# Shaping a minibinder against lactoylglutathione lyase

The target is a bacterial lactoylglutathione lyase: MAQYMHLGVPVKTPQPNEVYSPEMKLFLTDPKDHPYQYECLRFEPDSQMPEDLKNYPHVAYKVEDLEGELAKCEKIVLPATPVDEKTKIAFAWRDGVLFELMECKE

The starting binder has 84 residues: NFGSSAELAEIASVLDSIEPLFNVPQDFPELSELKDVSAEAREALRKQDGRRARELLEEAGLLAAMVMIKMIKAIRREKRENNQ

In silico complex, binder last:
């Protein structure tokens, strides 16, 4: 069973408690500080994040089999990418929803 | 093997937009790879090899996205540790 993690929302206006990364050209907030627990992301125009991530919200789920879930997706936005030694993440469209799919294993 | 002057200028502009990521303080292997691929793309541009430059830019774009995702997760991890 997939486990809901968070909702990421691209925003166009400054948010409370933003942290700016000049390297990423991105302002971001912590879901913990948001009343609806959104991860708010405000991209500067020349940020090199994929366009779908800059333009659409994404919902993050922890899944048991990342490749199996990706096989059900209609469009891969970012293929499976290790983010640390136990975790890999992909971004993909399914059912008109942009998913961040995370697999955490040993 | 050669794109238009407008396409070559576009590729150069995107490479310029990627360069601030070279200053990300974390030591990610994708960052070293991004620097190498970006340098190779600029060499292809210098030779006016638009097809090769476009292929390398696509690879650089993927690596840049990976670096940014890893950086976002690192920021989240550090904040959780500081707020215990």
């Amino acid at each position: 069973m997939a486990q809901y993690m968070h909702l990421g929302v691209p925003v166009k206006t400054p948010q409370p408690n933003e942290v700016y990364s000049p390297e990423m050209k991105l302002f971001l907030t912590d879901p913990k500080d948001h009343p609806y627990q959104y991860e708010c992301l405000r991209f500067e125009p020349d940020s090199q994040m994929p366009e779908d991530l800059k333009n659409y919200p994404h919902v993050a789920y922890k899944v048991e089999d990342l490749e199996g879930e990706l096989a059900k997706c209609e469009k891969i936005v970012l293929p499976a990418t290790p983010v640390d030694e136990k975790t890999k993440i992909a971004f993909a469209w399914r059912d008109g929803v942009l998913f961040e799919l995370m697999e955490c294993k040993e | 093997n050669f794109g238009s002057s407008a396409e070559l200028a576009e590729i150069a502009s995107v490479l310029d937009s990627i360069e601030p990521l070279f200053n990300v303080p974390q030591d990610f292997p994708e960052l070293s790879e991004l620097k190498d691929v970006s340098a190779e793309a600029r060499e292809a541009l210098r030779k006016q090899d638009g097809r090769r430059a476009r292929e390398l830019l696509e690879e650089a774009g993927l690596l840049a996205a990976m670096v940014m995702i890893k950086m976002i997760k690192a920021i989240r991890r550090e904040k959780r540790e500081n707020n215990q």

Binder helix 3 lies across the target's strands, meeting hydrophobic side chains such as L26, L28, I89 and F91, along with the acidic E39, D84 and E100. Binder helix 1 rests against the target loops carrying E23, M24 and Q48. Every structure and outcome here is computed, and none has been confirmed by experiment.

## The helix 1 edge and the charges of helix 3

The prediction for binder replacements L21K and K73H is impaired binding. Lysine gives up leucine's packing against target E23 and M24, while histidine trades a salt bridge with target E100 for a hydrogen bond to D84. The binder shifts, and either replacement could be responsible.

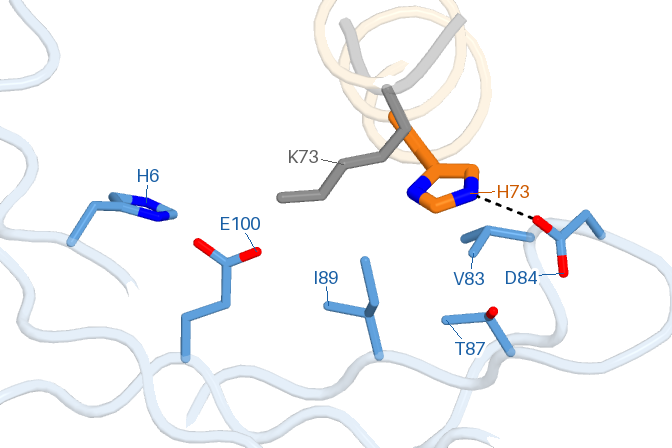
K73H near target D84, I89 and E100, with the old side chain gray, the new one orange and target residues blue. Throughout, dashed lines are the polar contacts of just the one model drawn; some don't hold up in repeat predictions, and the text doesn't count them.

With L21K and R77N, predicted binding weakens. The binder shifts again, K21 moves to target Q48, and the short, neutral N77 loses the salt bridge to target D84. Suspicion falls on the recurring L21K, though both designs also sacrifice a charge pair.

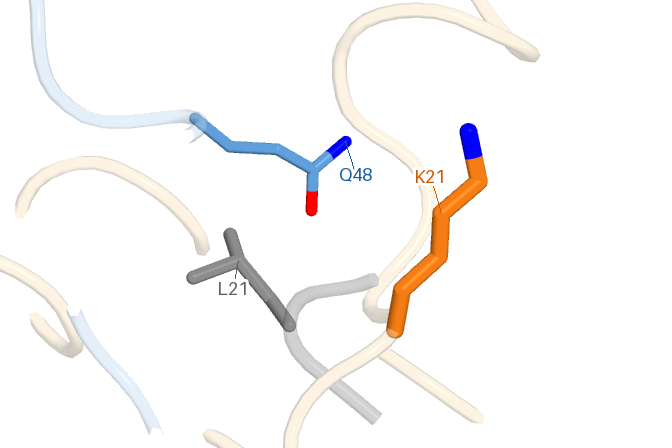
L21K beside target Q48, with the old binder laid onto the new pose.

K73R seems to leave modelled affinity intact. Arginine lies against target V83 and I89 without bridging to E100, which suggests that this salt bridge is dispensable. The starting design remains the running best.

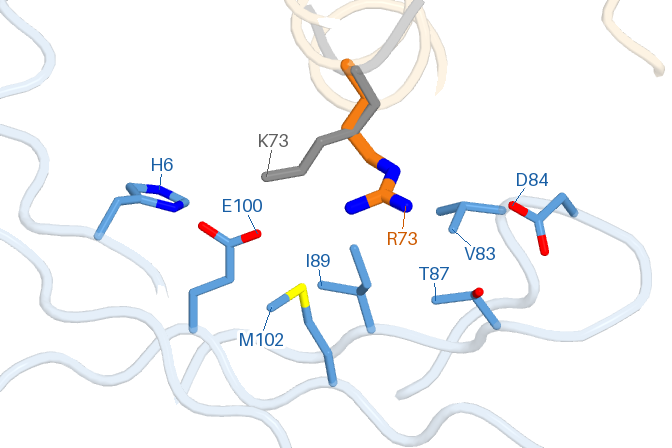
K73R among target V83, I89 and E100.

Consider I72V with R77K: predicted affinity falls far below the running best. Valine shortens a side chain that nestles among target M24, L26 and L28, and lysine alters the partner of target D84. Both replacements look mild, yet the binder cannot be placed reliably, so its new contacts are unknown.

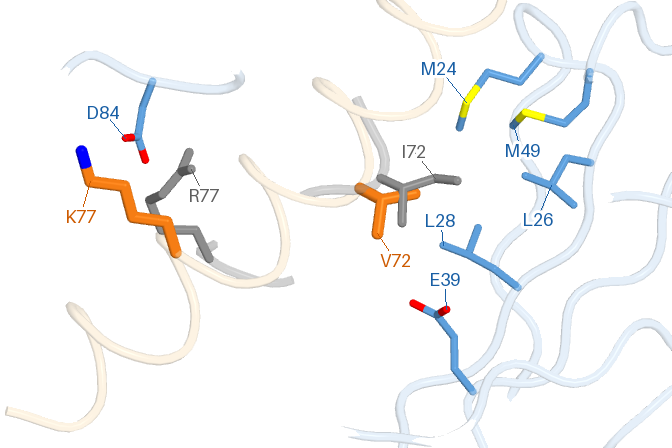
I72V and R77K laid onto the earlier pose, near target M24, L26, L28 and D84.

Against the running best, V24S ties on computed affinity. This binder loop position goes from resting on target E23 to grazing it, so valine's contact probably contributes little.

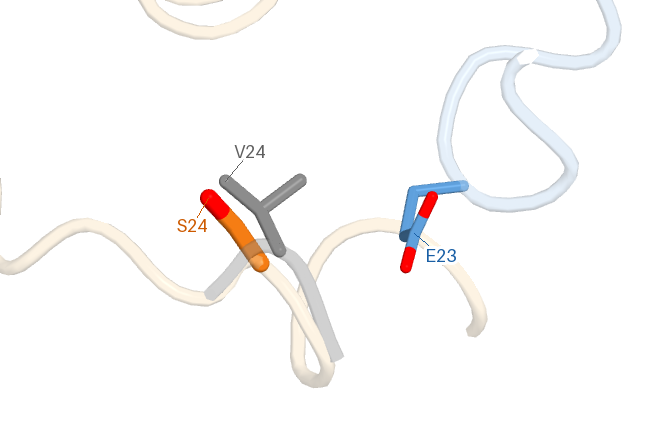
V24S beside target E23.

The R76K variant also has a predicted affinity matched to the running best. Lysine keeps the salt bridge to target E39 but loses the contact with P31 and the hydrogen bond to the T29 backbone. Those extras appear to be optional.

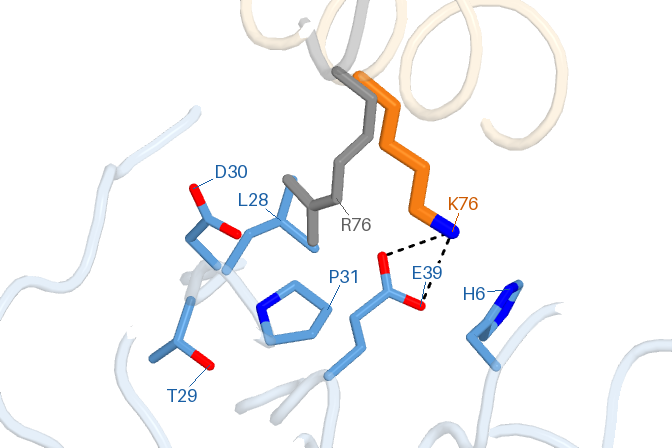
R76K near target T29, P31 and E39.

The prediction for L21P is severely impaired binding. Leucine's packing on target E23 and M24 gives way to a complex with no dependable arrangement. Proline lacks a backbone amide hydrogen and may distort helix 1, especially directly after binder P20.

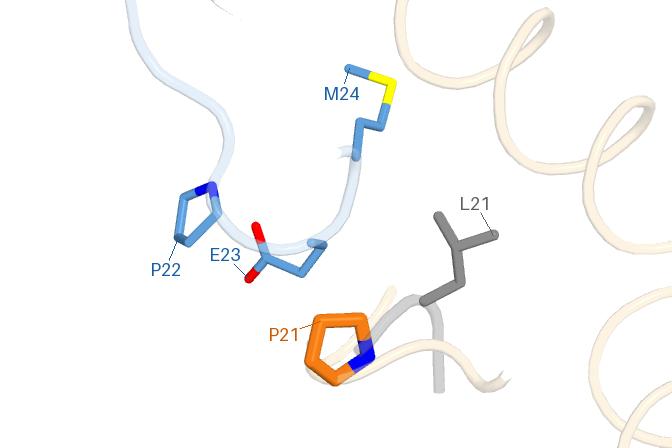
L21P laid onto the earlier pose, beside target P22, E23 and M24.

With L21N and P25A, modelled binding weakens. The polar N21 leaves target M24, A25 loses proline's faint touch on target E23, and the binder shifts. Lost hydrophobic packing is a plausible cause, although a more flexible binder loop could contribute.

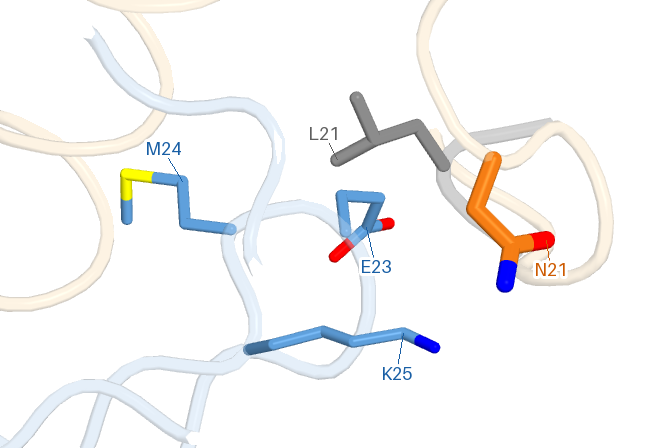
L21N near target E23, M24 and K25.

## The strand surface and the patch around target M24

K73Y seems to enhance predicted affinity, and this design becomes the running best. Tyrosine keeps the contact with target I89, adds V83 and M102, and replaces the E100 salt bridge with a hydrogen bond. Its ring probably suits this hydrophobic patch while its hydroxyl satisfies the neighboring acid. Binder I69 also gains target I89, and binder K70 gains target T81.

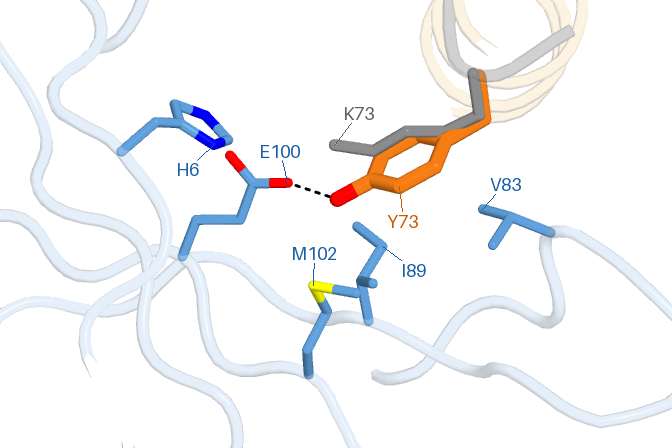
K73Y among target V83, I89, E100 and M102.

Consider L21I. Relative to the new running best, computed affinity is neither raised nor lowered. Isoleucine only brushes target E23 and leaves M24, so that packing alone cannot explain the position's sensitivity. Leucine stays.

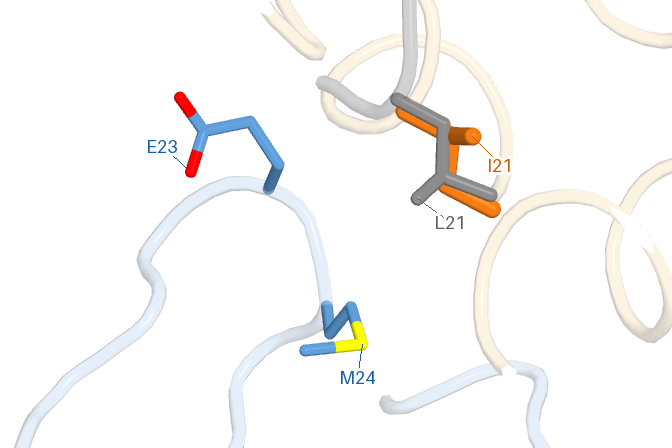
L21I beside target E23 and M24.

Against the running best, L21W loses heavily on predicted affinity. No trustworthy placement emerges. Tryptophan may be too bulky for leucine's spot beside target E23 and M24, so being hydrophobic is apparently not enough.

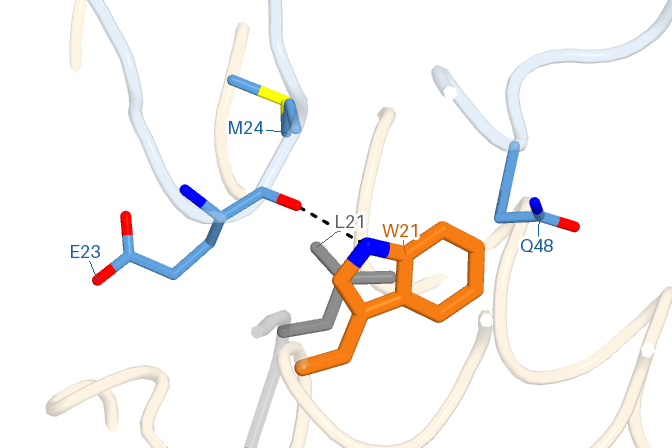
L21W near target E23, M24 and Q48.

The variant carrying I18S and M68S has decreased modelled affinity. S18 still meets target Q48, whereas S68 keeps target M24 and M49 but loses Q48. Both serines offer less nonpolar surface to bury, which may explain the drop.

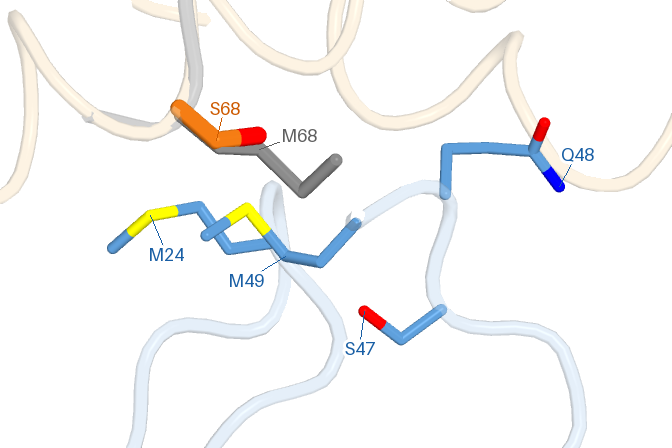
M68S among target M24, Q48 and M49.

The prediction for M66K with R76Y is improved binding, and both replacements join the running best. K66 rests on target T81 as methionine does. Where R76 has only its salt bridge to target E39 at this stage, Y76 packs against L28, D30, P31 and E39 and hydrogen bonds to E39 and the T29 backbone. Binder R80 also meets target K32, despite their like charges. The ring's broader fit is a tempting explanation, but neither replacement is tested alone.

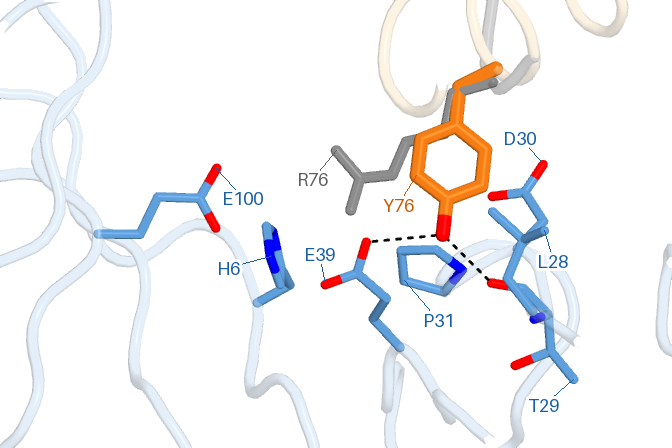
R76Y near target L28, T29, D30, P31 and E39.

## The target loops and the flanks of helix 3

With P20Q and L21K, predicted binding weakens sharply. Q20 abandons proline's contacts with target E23 and K25. K21 leaves target M24 for Q48 and a hydrogen bond to the D46 backbone, ending up close to target K25. Charge repulsion may compound the lost packing.

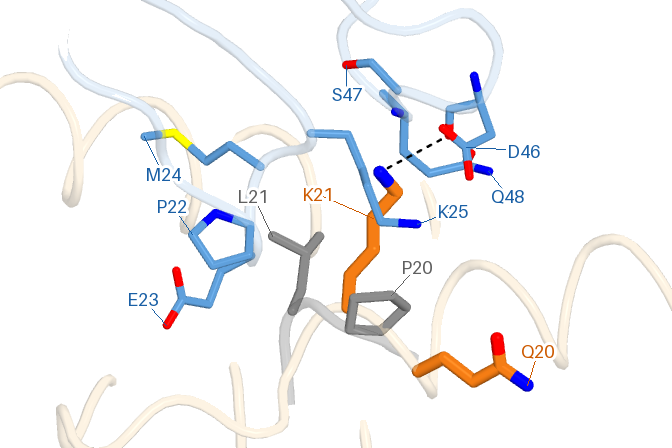
L21K and P20Q near target E23, M24, K25, D46 and Q48.

S5A with M71Q seems to enhance computed affinity, and both are carried forward. Position 5 has no stable target contact either way, and Q71 lies on target M24 just as methionine does. Binder L21 gains a backbone-to-backbone hydrogen bond with target E23, but the replaced residues' own contacts do not explain the improvement.

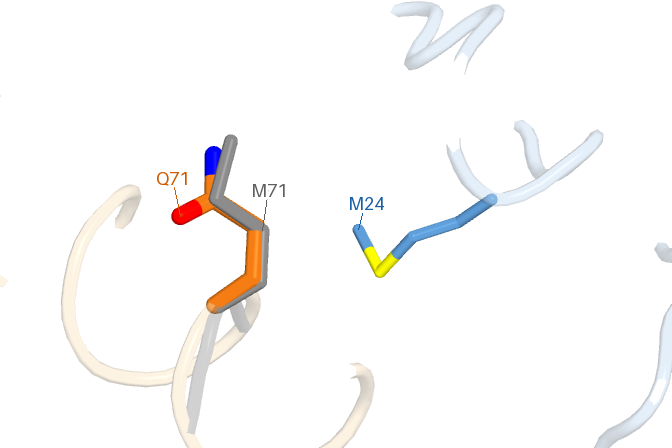
M71Q beside target M24.

Consider I69V, which leaves predicted affinity about level with the running best. Valine loses target M49 but retains L78, I89 and F91, apparently enough of this hydrophobic cluster. Isoleucine stays.

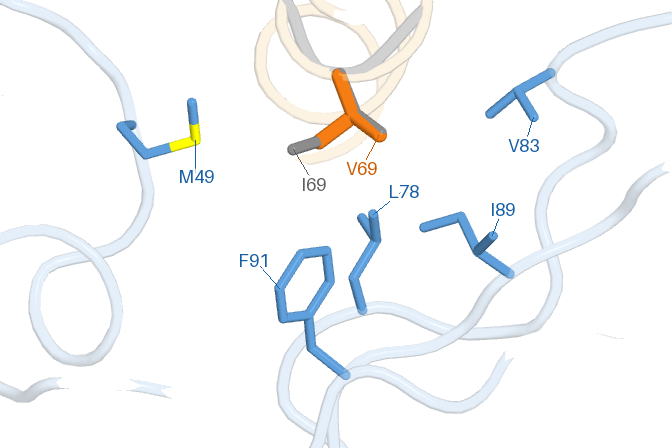
I69V among target M49, L78, I89 and F91.

Against the running best, the design with V14N and L21N loses badly on modelled affinity. Position 14 skims target Q48 before and after. N21 adds a hydrogen bond to the target E23 backbone but loses M24, and binder S17 parts from target Q48. The extra polar bond apparently cannot make up for replacing these hydrophobic side chains.

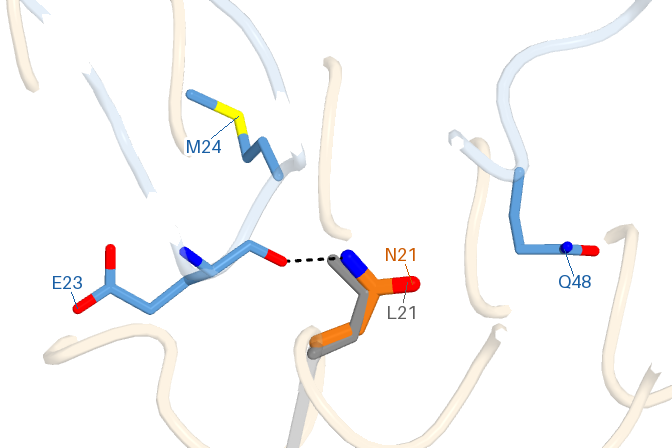
L21N near target E23, M24 and Q48.

The variant with V14F and I75T shows decreased predicted affinity. F14 settles more fully on target Q48, while T75 loses isoleucine's light touch on target M24 and L28. Contacts are also gained elsewhere, so they offer no clear reason for the decline.

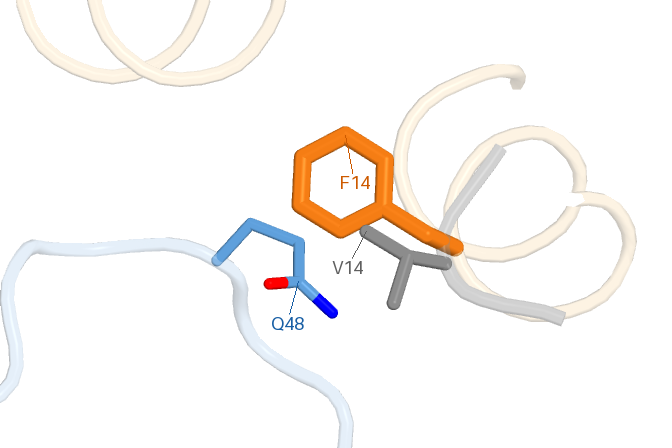
V14F beside target Q48.

The prediction for V24I with Y76R is essentially unaltered binding, so the running best stands. I24 keeps valine's contact with target E23. R76 gives up much of tyrosine's packing but holds target P31 and restores the E39 salt bridge. This tie cautions against crediting Y76 alone for the earlier gain.

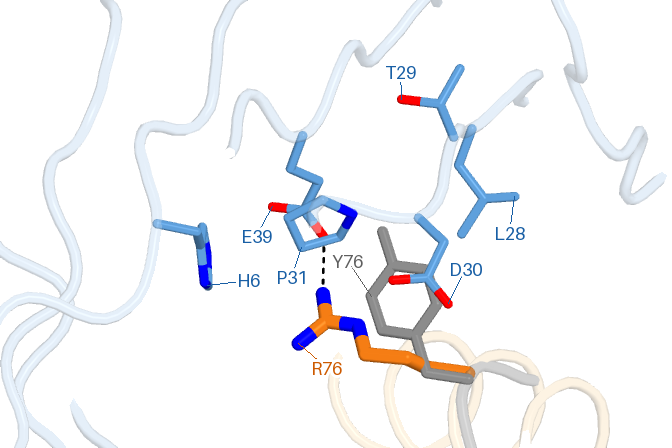
Y76R near target L28, T29, P31 and E39.

## What this target wants from a binder

The best design carries S5A, M66K, M71Q, K73Y and R76Y, and is predicted to bind far better than the start: NFGSAAELAEIASVLDSIEPLFNVPQDFPELSELKDVSAEAREALRKQDGRRARELLEEAGLLAAKVMIKQIYAIYREKRENNQ

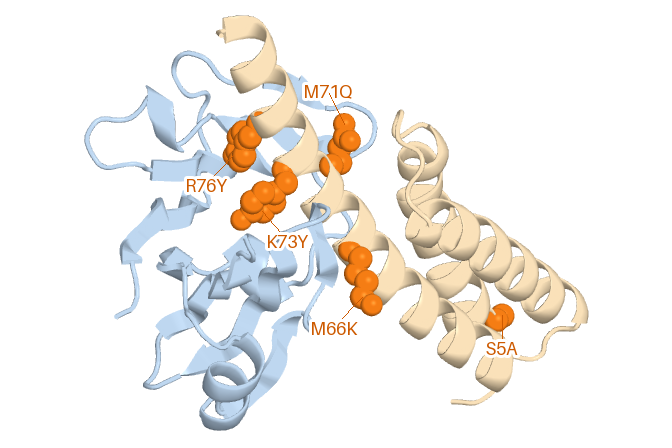
The final complex, with the target pale blue, the binder pale orange and side chains that differ from the start as orange spheres.

The predictions favor a hydrophobic center on helix 3, with binder M68, I69 and I72 covering target M24, L26, L28, M49 and F91. Valine is tolerated at 69, whereas designs that shrink 68 or 72 fare worse, each alongside another replacement. The clearest gain is tyrosine at binder 73, which combines packing on target V83 and M102 with a hydrogen bond to E100.

Around that center, the predictions favor partners for the target's acids. Tyrosine, arginine or lysine at binder 76 can serve target E39, and binder R77 is worth keeping opposite target D84, though it is never replaced alone. K66 with Y76, and A5 with Q71, are supported only as pairs.

On helix 1, they favor keeping binder I18 and P20 and placing a medium-sized aliphatic side chain, leucine or isoleucine, at 21. Proline and tryptophan there are each very costly, and every design with lysine or asparagine at that position is predicted to bind more weakly.